Designing a helical minibinder against HicB

An acidic surface with nonpolar patches poses a chemical problem: a binder that covers it displaces water from carboxylates and exposed backbone, and must offer them new partners while fitting the patches. The target here is the Prevotellaceae pilus assembly protein HicB, possibly a single domain of it, and the binder has 83 residues. Every structure and every effect on binding below is predicted by computer, not measured.

Target sequence: MSILVMVECGNDGSYSCYSAAPIGDYGLVDGDGKTVAQAKEDFLKAIEECRKAYPDDERYCNLTFEYRYDLRSFFNDFSHLNVSDIAKRAGIKPSLMRQYMSGEKTADEQTYECLSACIEQIKAERCATS

Starting binder sequence: GEEEEEEEDLKLLISLYSPREFRKRIREKAAETKGYSIETLESALIEIVMEEAGISSPEEISESLKERVLKLFPAILIRVANQ

Co-folded model of the target and the binder:
Amino acid sequence: MSILVMVECGNDGSYSCYSAAPIGDYGLVDGDGKTVAQAKEDFLKAIEECRKAYPDDERYCNLTFEYRYDLRSFFNDFSHLNVSDIAKRAGIKPSLMRQYMSGEKTADEQTYECLSACIEQIKAERCATS
Amino acid sequence: GEEEEEEEDLKLLISLYSPREFRKRIREKAAETKGYSIETLESALIEIVMEEAGISSPEEISESLKERVLKLFPAILIRVANQ
């Protein structure tokens, strides 16, 4: 069973993962961390704790997780960055980038990784010229 | 009807769960009640939902909504119980 998991960045700069819908008897599950990877790890820990609480329930034996990124929340750190330049570097159409910024669409893992790499490049270039 | 009420309750609870501050509040309350009975933890969760939904009296919360609350947040209860 594939579970849709939302990933967001909070106002305090930390990250959270949460299930988009209830997962059977687990209900709504979430995890937090200082990085996206740590938030995913905490989410998976919460899932394992639930699995141990329902050890004979085969519904939960083969859970897989699809992560979707609410990019609106990630651009709080981008107030000094040009969103159009980020989209251009990542090869993302301006219309799609606007949908990510409005929350109309969420990004898949590959898109998030590409955008993150582009943002890190821009930050490195700015540090090199200062 | 009853099905319409259940759909409304589900929409309400999902809308409450989506803000990160609500999830953080639930985790903090669950941690504060660690070592108490499970009924105490369940009552605390229902109280938080009532506050966030603007329900001022226990008599105003339906049994359907209470049941839905307890069914939707067991992961937090499990985490607290296991720590």
């Amino acid at each position: 069973m594939s579970i849709l998991v939302m990933v967001e960045c909070g106002n305090d700069g930390s990250y959270s993962c949460y299930s988009a819908a209830p997962i059977g008897d687990y209900g709504l599950v979430d995890g937090d961390g200082k990085t996206v990877a740590q938030a995913k790890e905490d989410f998976l820990k919460a899932i394992e704790e639930c699995r141990k609480a329902y050890p004979d329930d085969e519904r939960y034996c083969n859970l897989t997780f699809e992560y979707r990124y609410d990019l609106r929340s990630f651009f709080n750190d981008f107030s000094h960055l040009n969103v159009s330049d980020i989209a251009k570097r990542a090869g993302i159409k301006p219309s799609l980038m606007r949908q990510y910024m409005s929350g109309e669409k969420t990004a898949d893992e590959q898109t998030y990784e590409c955008l993150s790499a582009c943002i890190e490049q821009i930050k490195a270039e700015r540090c090199a010229t200062s | 009807g009853e099905e319409e009420e259940e759909e409304e309750d589900l929409k309400l609870l999902i809308s409450l769960y989506s803000p990160r501050e609500f999830r953080k509040r639930i985790r903090e309350k669950a941690a504060e009640t660690k070592g108490y009975s499970i009924e105490t933890l369940e009552s605390a969760l229902i109280e938080i939902v009532m506050e966030e939904a603007g329900i001022s009296s226990p008599e105003e919360i339906s049994e359907s909504l209470k049941e839905r609350v307890l069914k939707l947040f067991p992961a937090i209860l499990i985490r607290v119980a296991n720590q």

At the start, binder R20, R23 and R27, on helix 2, face the target's acidic E8, D12, D30 and D32. Binder Y17, on helix 1, lies against target Y18 and L28, while helix 4 runs from the target loop around Y26 to the helix bearing D42 and E49. Each variant is compared with the template, the best design up to that point, and substitutions always refer to the binder.

1. What is the net effect on binding of A75I? None is predicted, and the template stays. Binder A75 touches target V29 and makes a backbone hydrogen bond with target Y26. Isoleucine gives these up to reach target C50, while binder L10 and I14 settle against target P22. The gains and losses appear to cancel.

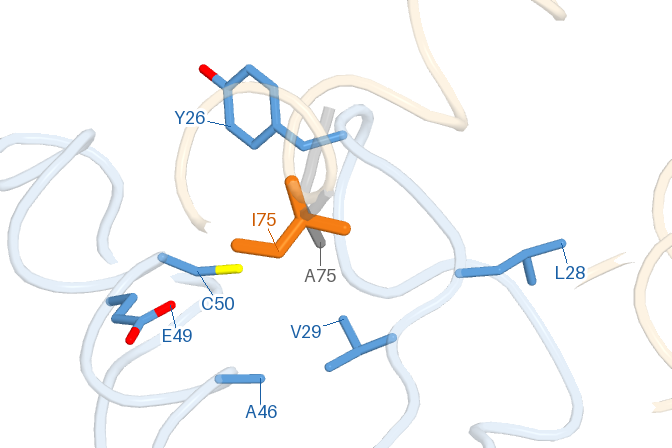
A75I near target Y26, V29 and C50, with the old side chain gray, the new one orange and target residues blue. Only one of the repeated predictions is pictured each time, with dashes for its possible hydrogen bonds; the description keeps to bonds found in a majority of the models.

2. Does S18A/R27K/I76P give better affinity than the template? No, predicted affinity is far poorer, and no reliable complex emerges. In the template, binder S18 only grazes the target, R27 pairs with target D30 and D32, and I76 makes no lasting contact. Proline lacks a backbone NH and may disrupt helix 4, though this variant cannot separate the substitutions.

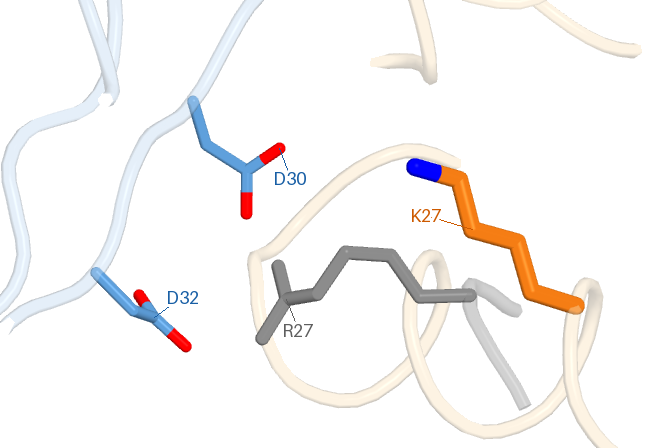
R27K beside target D30 and D32, with the variant overlaid on the template's pose.

3. True or false: R27K/A44E/R68Q would outperform the template. True, it is predicted to bind better and becomes the template. Binder K27 keeps arginine's salt bridges to target D30 and D32 and also rests against D30, while positions 44 and 68 stay out of steady contact. Binder I14 gains contact with target P22, but binder Y17 loses its hydrogen bond to target L28, and binder R20 its salt bridge to target D32. Lysine evidently suits the acidic pair, yet no single substitution can take the credit.

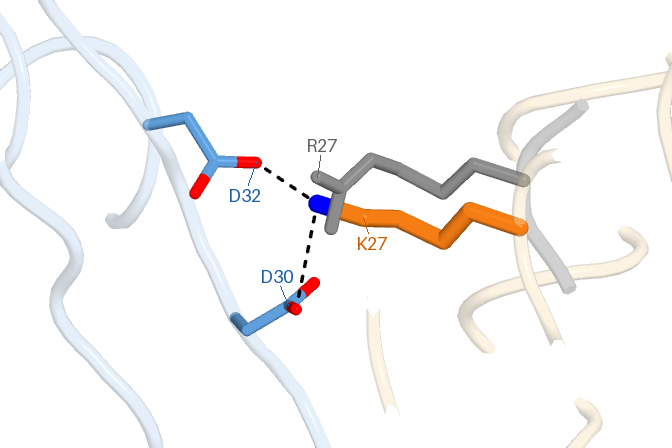
R27K beside target D30 and D32.

4. How does binding change with R20Q/L72A/R79A? A large loss is predicted, with no dependable placement of the binder. The variant removes the charges that binder R20 offers target D12 and binder R79 offers target D42 and E49. It also trims the leucine lying against target P22 and L28. Any of these could contribute.

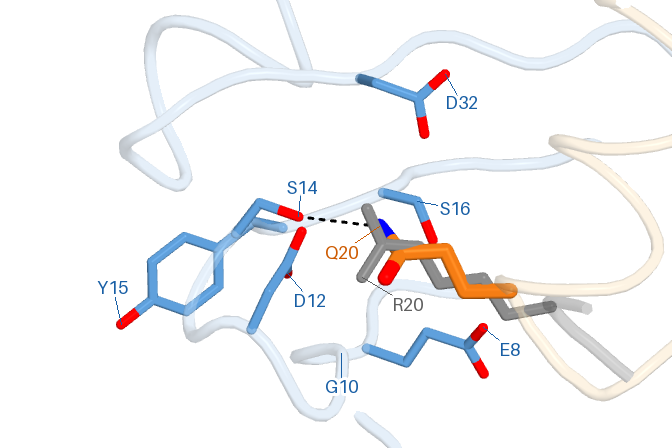
R20Q near target G10, D12 and S14.

5. Does R79M alone improve affinity? No, computed affinity is far poorer, and the binder finds no convincing position. Methionine might still cover target A46, and it avoids the like charge of target K45, but it cannot form salt bridges with target D42 and E49. Because the substitution stands alone, it suggests that those pairings are an important anchor.

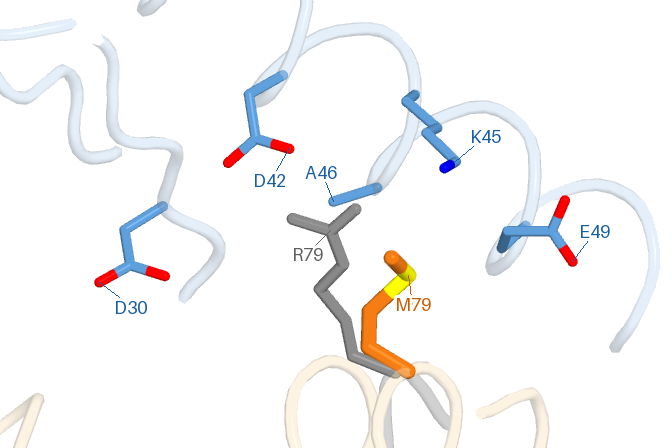
R79M near target D42, K45, A46 and E49.

6. True or false: I14H/R23L/L72G would bind better than the template. False, it is expected to fall far short, and its binding geometry is uncertain. Leucine cannot replace binder R23's salt bridges to target E8 and D30 or its hydrogen bond to target S16. Meanwhile, binder I14 and L72, which both cover target P22, give way to a polar ring and a helix-weakening glycine. The blame cannot be divided.

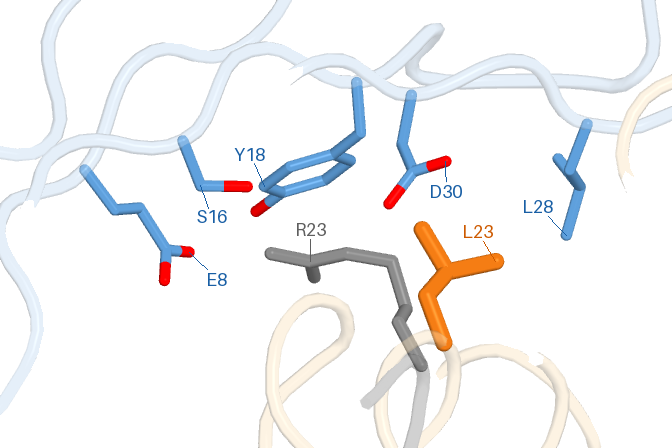
R23L near target E8, S16, Y18 and D30.

7. What is the net effect of Y17W? A gain in binding is predicted, making this the template. Like tyrosine, tryptophan lies against target Y18, L28 and D30, but it also reaches target V29 and hydrogen-bonds to the backbone of target S19. Binder S18 gains a hydrogen bond to target Y18, and binder R79 is no longer close to target K45. A ring that offers both broad surface and a hydrogen-bond donor seems to suit this spot.

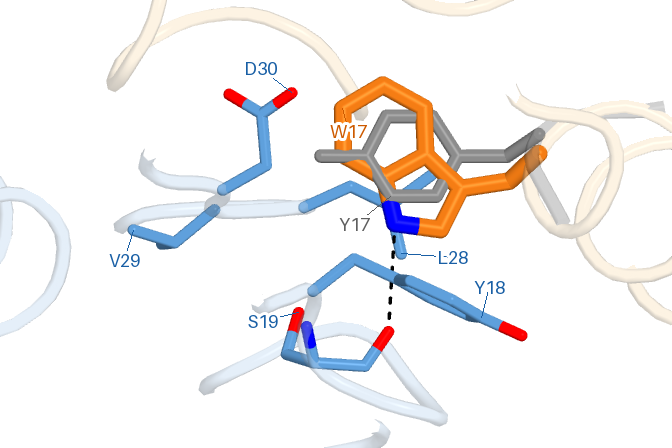
Y17W among target Y18, S19, L28, V29 and D30.

8. Does W17Y/S18A/P19Q have better affinity than the template? Yes, better affinity is predicted, and it takes over as template. The restored tyrosine covers the same target residues as tryptophan, but trades the S19 hydrogen bond for bonds to target D30 and the backbone of target L28, V29 and D30. Binder A18 still touches target Y18, without serine's hydrogen bond, and Q19, in a loop, makes no steady contact. Binder R20 replaces R23 as the partner of target S16.

Since tyrosine alone fares worse than tryptophan in variant 7, S18A and P19Q probably help jointly, perhaps by letting the ring seat differently. With S18A and R27K now both accepted, I76P looks the likeliest cause of the loss in variant 2.

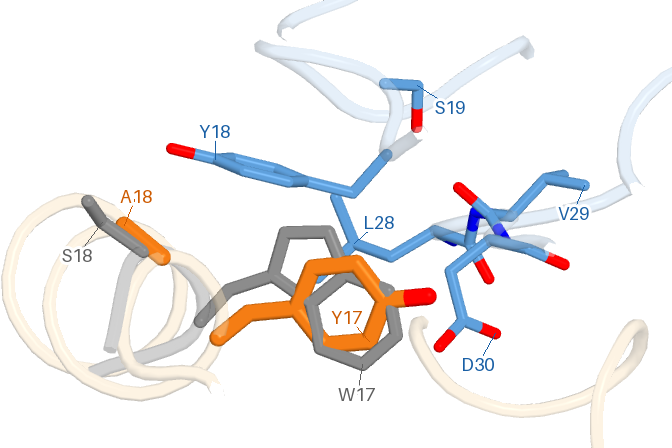
W17Y and S18A near target Y18, L28, V29 and D30.

9. True or false: K29A would outperform the template. False, it is predicted to do far worse, with no trustworthy complex. Binder K29, on helix 2, has no steady contact with the target, so the interface does not explain this. An effect on the binder's own fold or charge is possible.

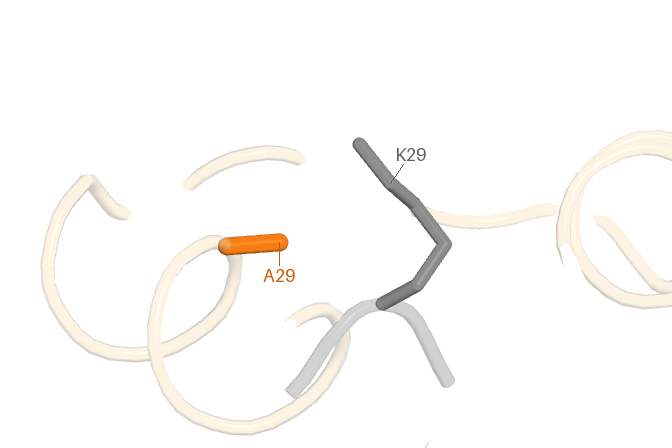
K29A overlaid on the template's pose, with no target residue close enough to be drawn.

10. What does R23K/A75E/R79M do to binding? A large loss is predicted, and the binder cannot be placed reliably. Lysine keeps the charge at binder position 23 but has less reach for spanning target E8 and D30. Glutamate puts a charge where binder A75 meets nonpolar target V29. R79M, already very costly alone, could account for the result by itself.

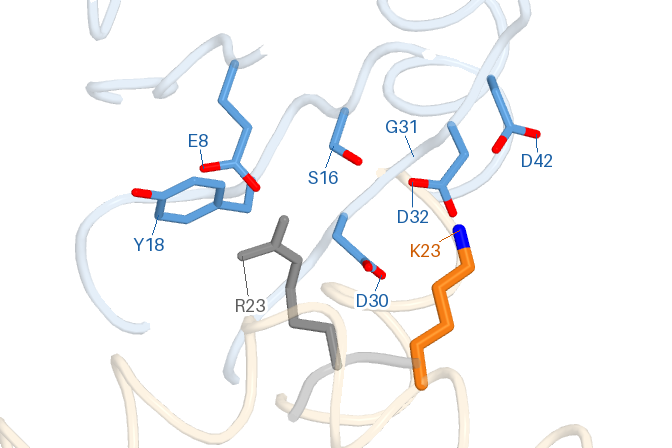
R23K near target E8, Y18 and D30, with the variant overlaid on the template's pose.

11. Does A75I improve affinity on the present template? No, predicted affinity is poorer. Isoleucine keeps contact with target V29 and adds target A46 and C50, while binder F73 comes to rest on target L28. As in variant 1, however, the backbone hydrogen bond to target Y26 disappears. Extra bulk seems to cost that bond on either template, and the new packing at best only compensates.

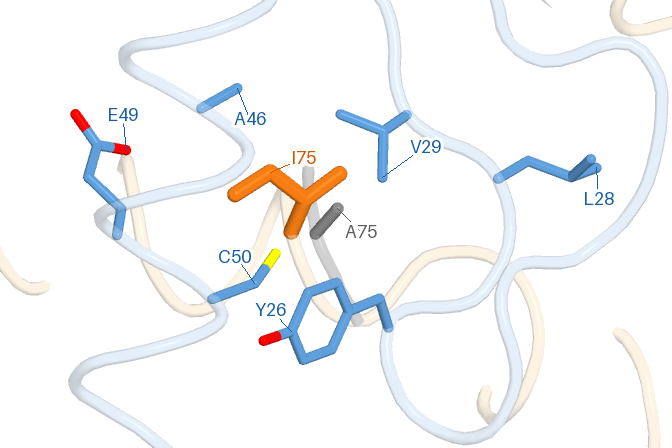
A75I near target Y26, V29, A46 and C50.

12. True or false: R20L/R23S/N82Y would beat the template. False, modelled binding is far weaker, and no clear arrangement of the complex emerges. Neither leucine nor serine can supply the binder's salt bridges to target E8, D12 and D30. Binder N82 merely brushes target E49, so the missing arginines are the likelier cause, though the tyrosine is not cleared.

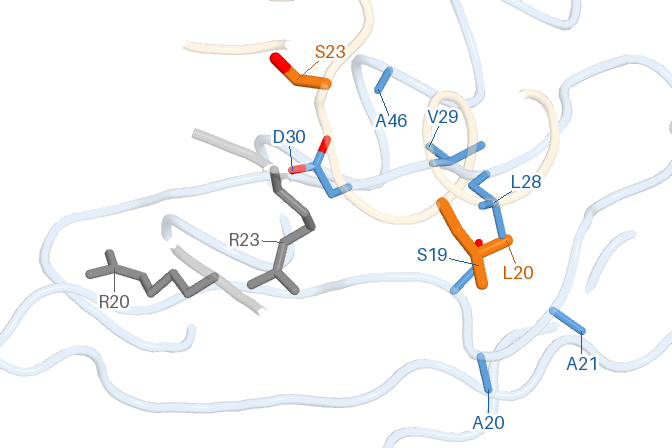
R20L and R23S overlaid on the template's pose, with target S19, A20, L28, V29 and D30 among the residues drawn.

13. What is the net effect of K71R? No real change is predicted, so the template stays. Either side chain only skims target G27. Swapping one positive residue for another at the rim apparently leaves the interface much as it is.

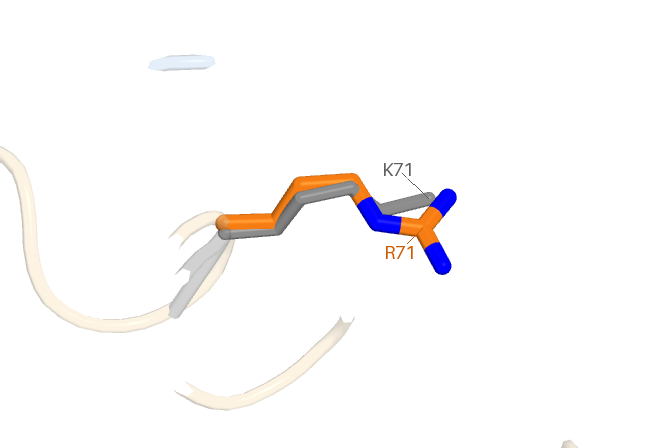
K71R, with no target residue close enough to be drawn.

14. Does R23K/K27W/R79N give better affinity? No, computed affinity is far poorer, without a reliable bound position. Tryptophan removes the charge facing target D30 and D32, and asparagine the charge facing target D42 and E49. As in variant 10, R23K travels with the loss of binder R79, so its own effect remains unknown.

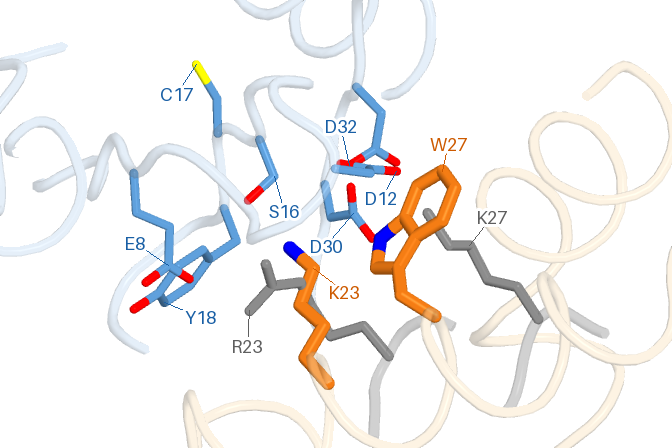
R23K and K27W near target E8, D30 and D32.

15. True or false: R20Y/K27H/F73I would outperform the template. False, it is predicted to underperform, though it stays in place. Binder Y20 hydrogen-bonds to target D12 and S14, and H27 to target D30, but the salt bridges at both positions vanish. I73 loses phenylalanine's faint touch on target L28. Binder K24 now pairs with target D12, and R23 bonds to target S16, which may soften the loss. Neutral hydrogen bonds seem only a partial substitute for charge here.

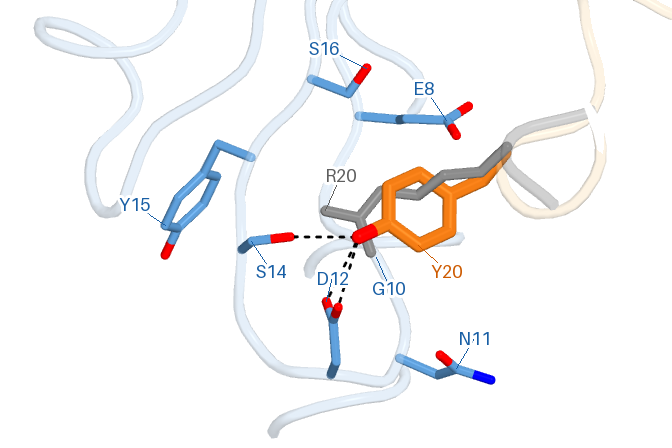
R20Y near target G10, D12, S14 and S16.

16. How does binding respond to Y17I/R23E/N82S? A large loss is predicted, and the model cannot settle on a complex. Isoleucine lacks the ring and hydroxyl that binder Y17 presents to target L28, V29 and D30. Glutamate brings negative charge to target E8 and D30, where repulsion is likely. Either could outweigh the change at the peripheral binder N82.

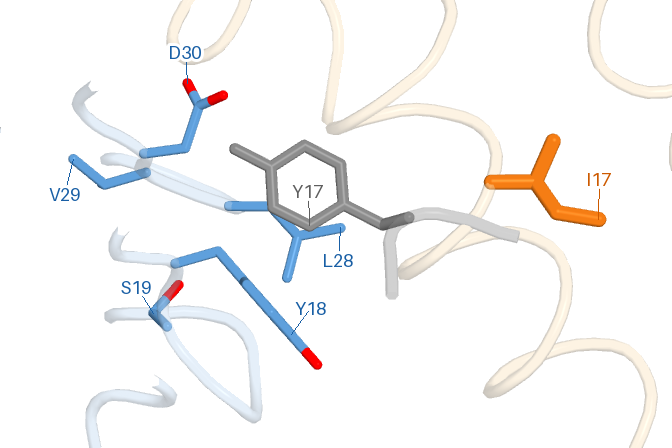
Y17I near target Y18, L28, V29 and D30, with the variant overlaid on the template's pose.

17. Does A18M/R23M/K27R improve on the template's affinity? No, predicted affinity is far poorer, although the binder still docks. Binder M18 touches target Y18 as alanine does, but M23 forms no salt bridges and only grazes target D30, while R27 pairs with D30 and not target D32. Binder I14 also leaves target P22, and binder Y17 loses its bond to target L28. Losing the charge at position 23 is the most plausible cause, though it is not isolated.

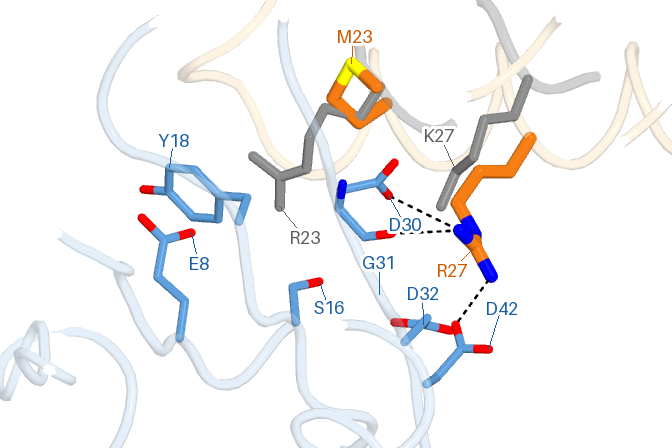
K27R and R23M near target E8, D30 and D32.

18. True or false: A18G/A75L/R79E would bind better than the template. False, it is expected to bind far worse. Binder G18 nearly loses touch with target Y18. L75 reaches target A46 and C50 but, like isoleucine, forfeits the backbone bond to target Y26. E79 makes no steady contact, plausibly repelled by target D42 and E49. Binder F73 gains contact with target L28, but binder I78 slips off target E49 and C50, and binder Y17 loses a hydrogen bond to target D30.

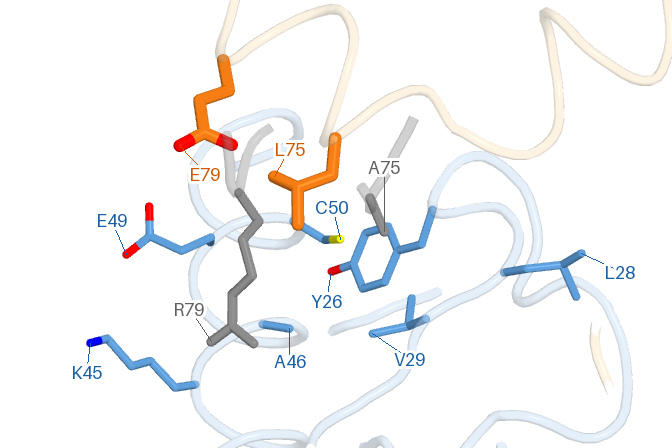
A75L and R79E near target Y26, A46, E49 and C50.

The best design overall is variant 8, which carries S18A/P19Q/R27K/A44E/R68Q relative to the start. It is predicted to bind far better than the starting design, with a confidently modelled interface.

Final binder sequence: GEEEEEEEDLKLLISLYAQREFRKRIKEKAAETKGYSIETLESELIEIVMEEAGISSPEEISESLKEQVLKLFPAILIRVANQ

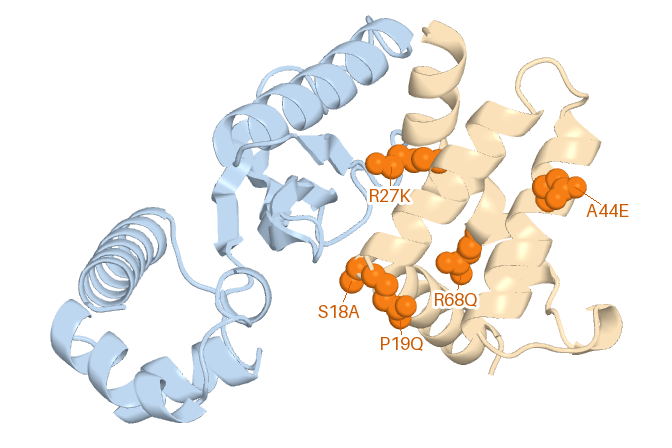
The final complex, with the target pale blue, the binder pale orange and side chains that differ from the start as orange spheres.

The predictions favor a binder that meets this target's acids with long, positive side chains: R20 for target D12, R23 for target E8 and D30, K27 for target D30 and D32, and R79 for target D42 and E49. The evidence is most direct for R79, since the others change only in combinations. Binder position 17 favors an aromatic hydrogen-bond donor over target Y18, L28, V29 and D30, with tyrosine doing best alongside A18 and Q19. Nonpolar binder I14 and L72 cover target P22, L72 also meets target L28, and binder I78 lies on the target helix at C50, while a small A75 preserves the backbone bond to target Y26. The predictions argue against neutral or acidic replacements for the salt-bridging residues, extra bulk at position 75 and, more tentatively, proline at position 76. They also favor keeping binder K29, even though it makes no steady contact with the target.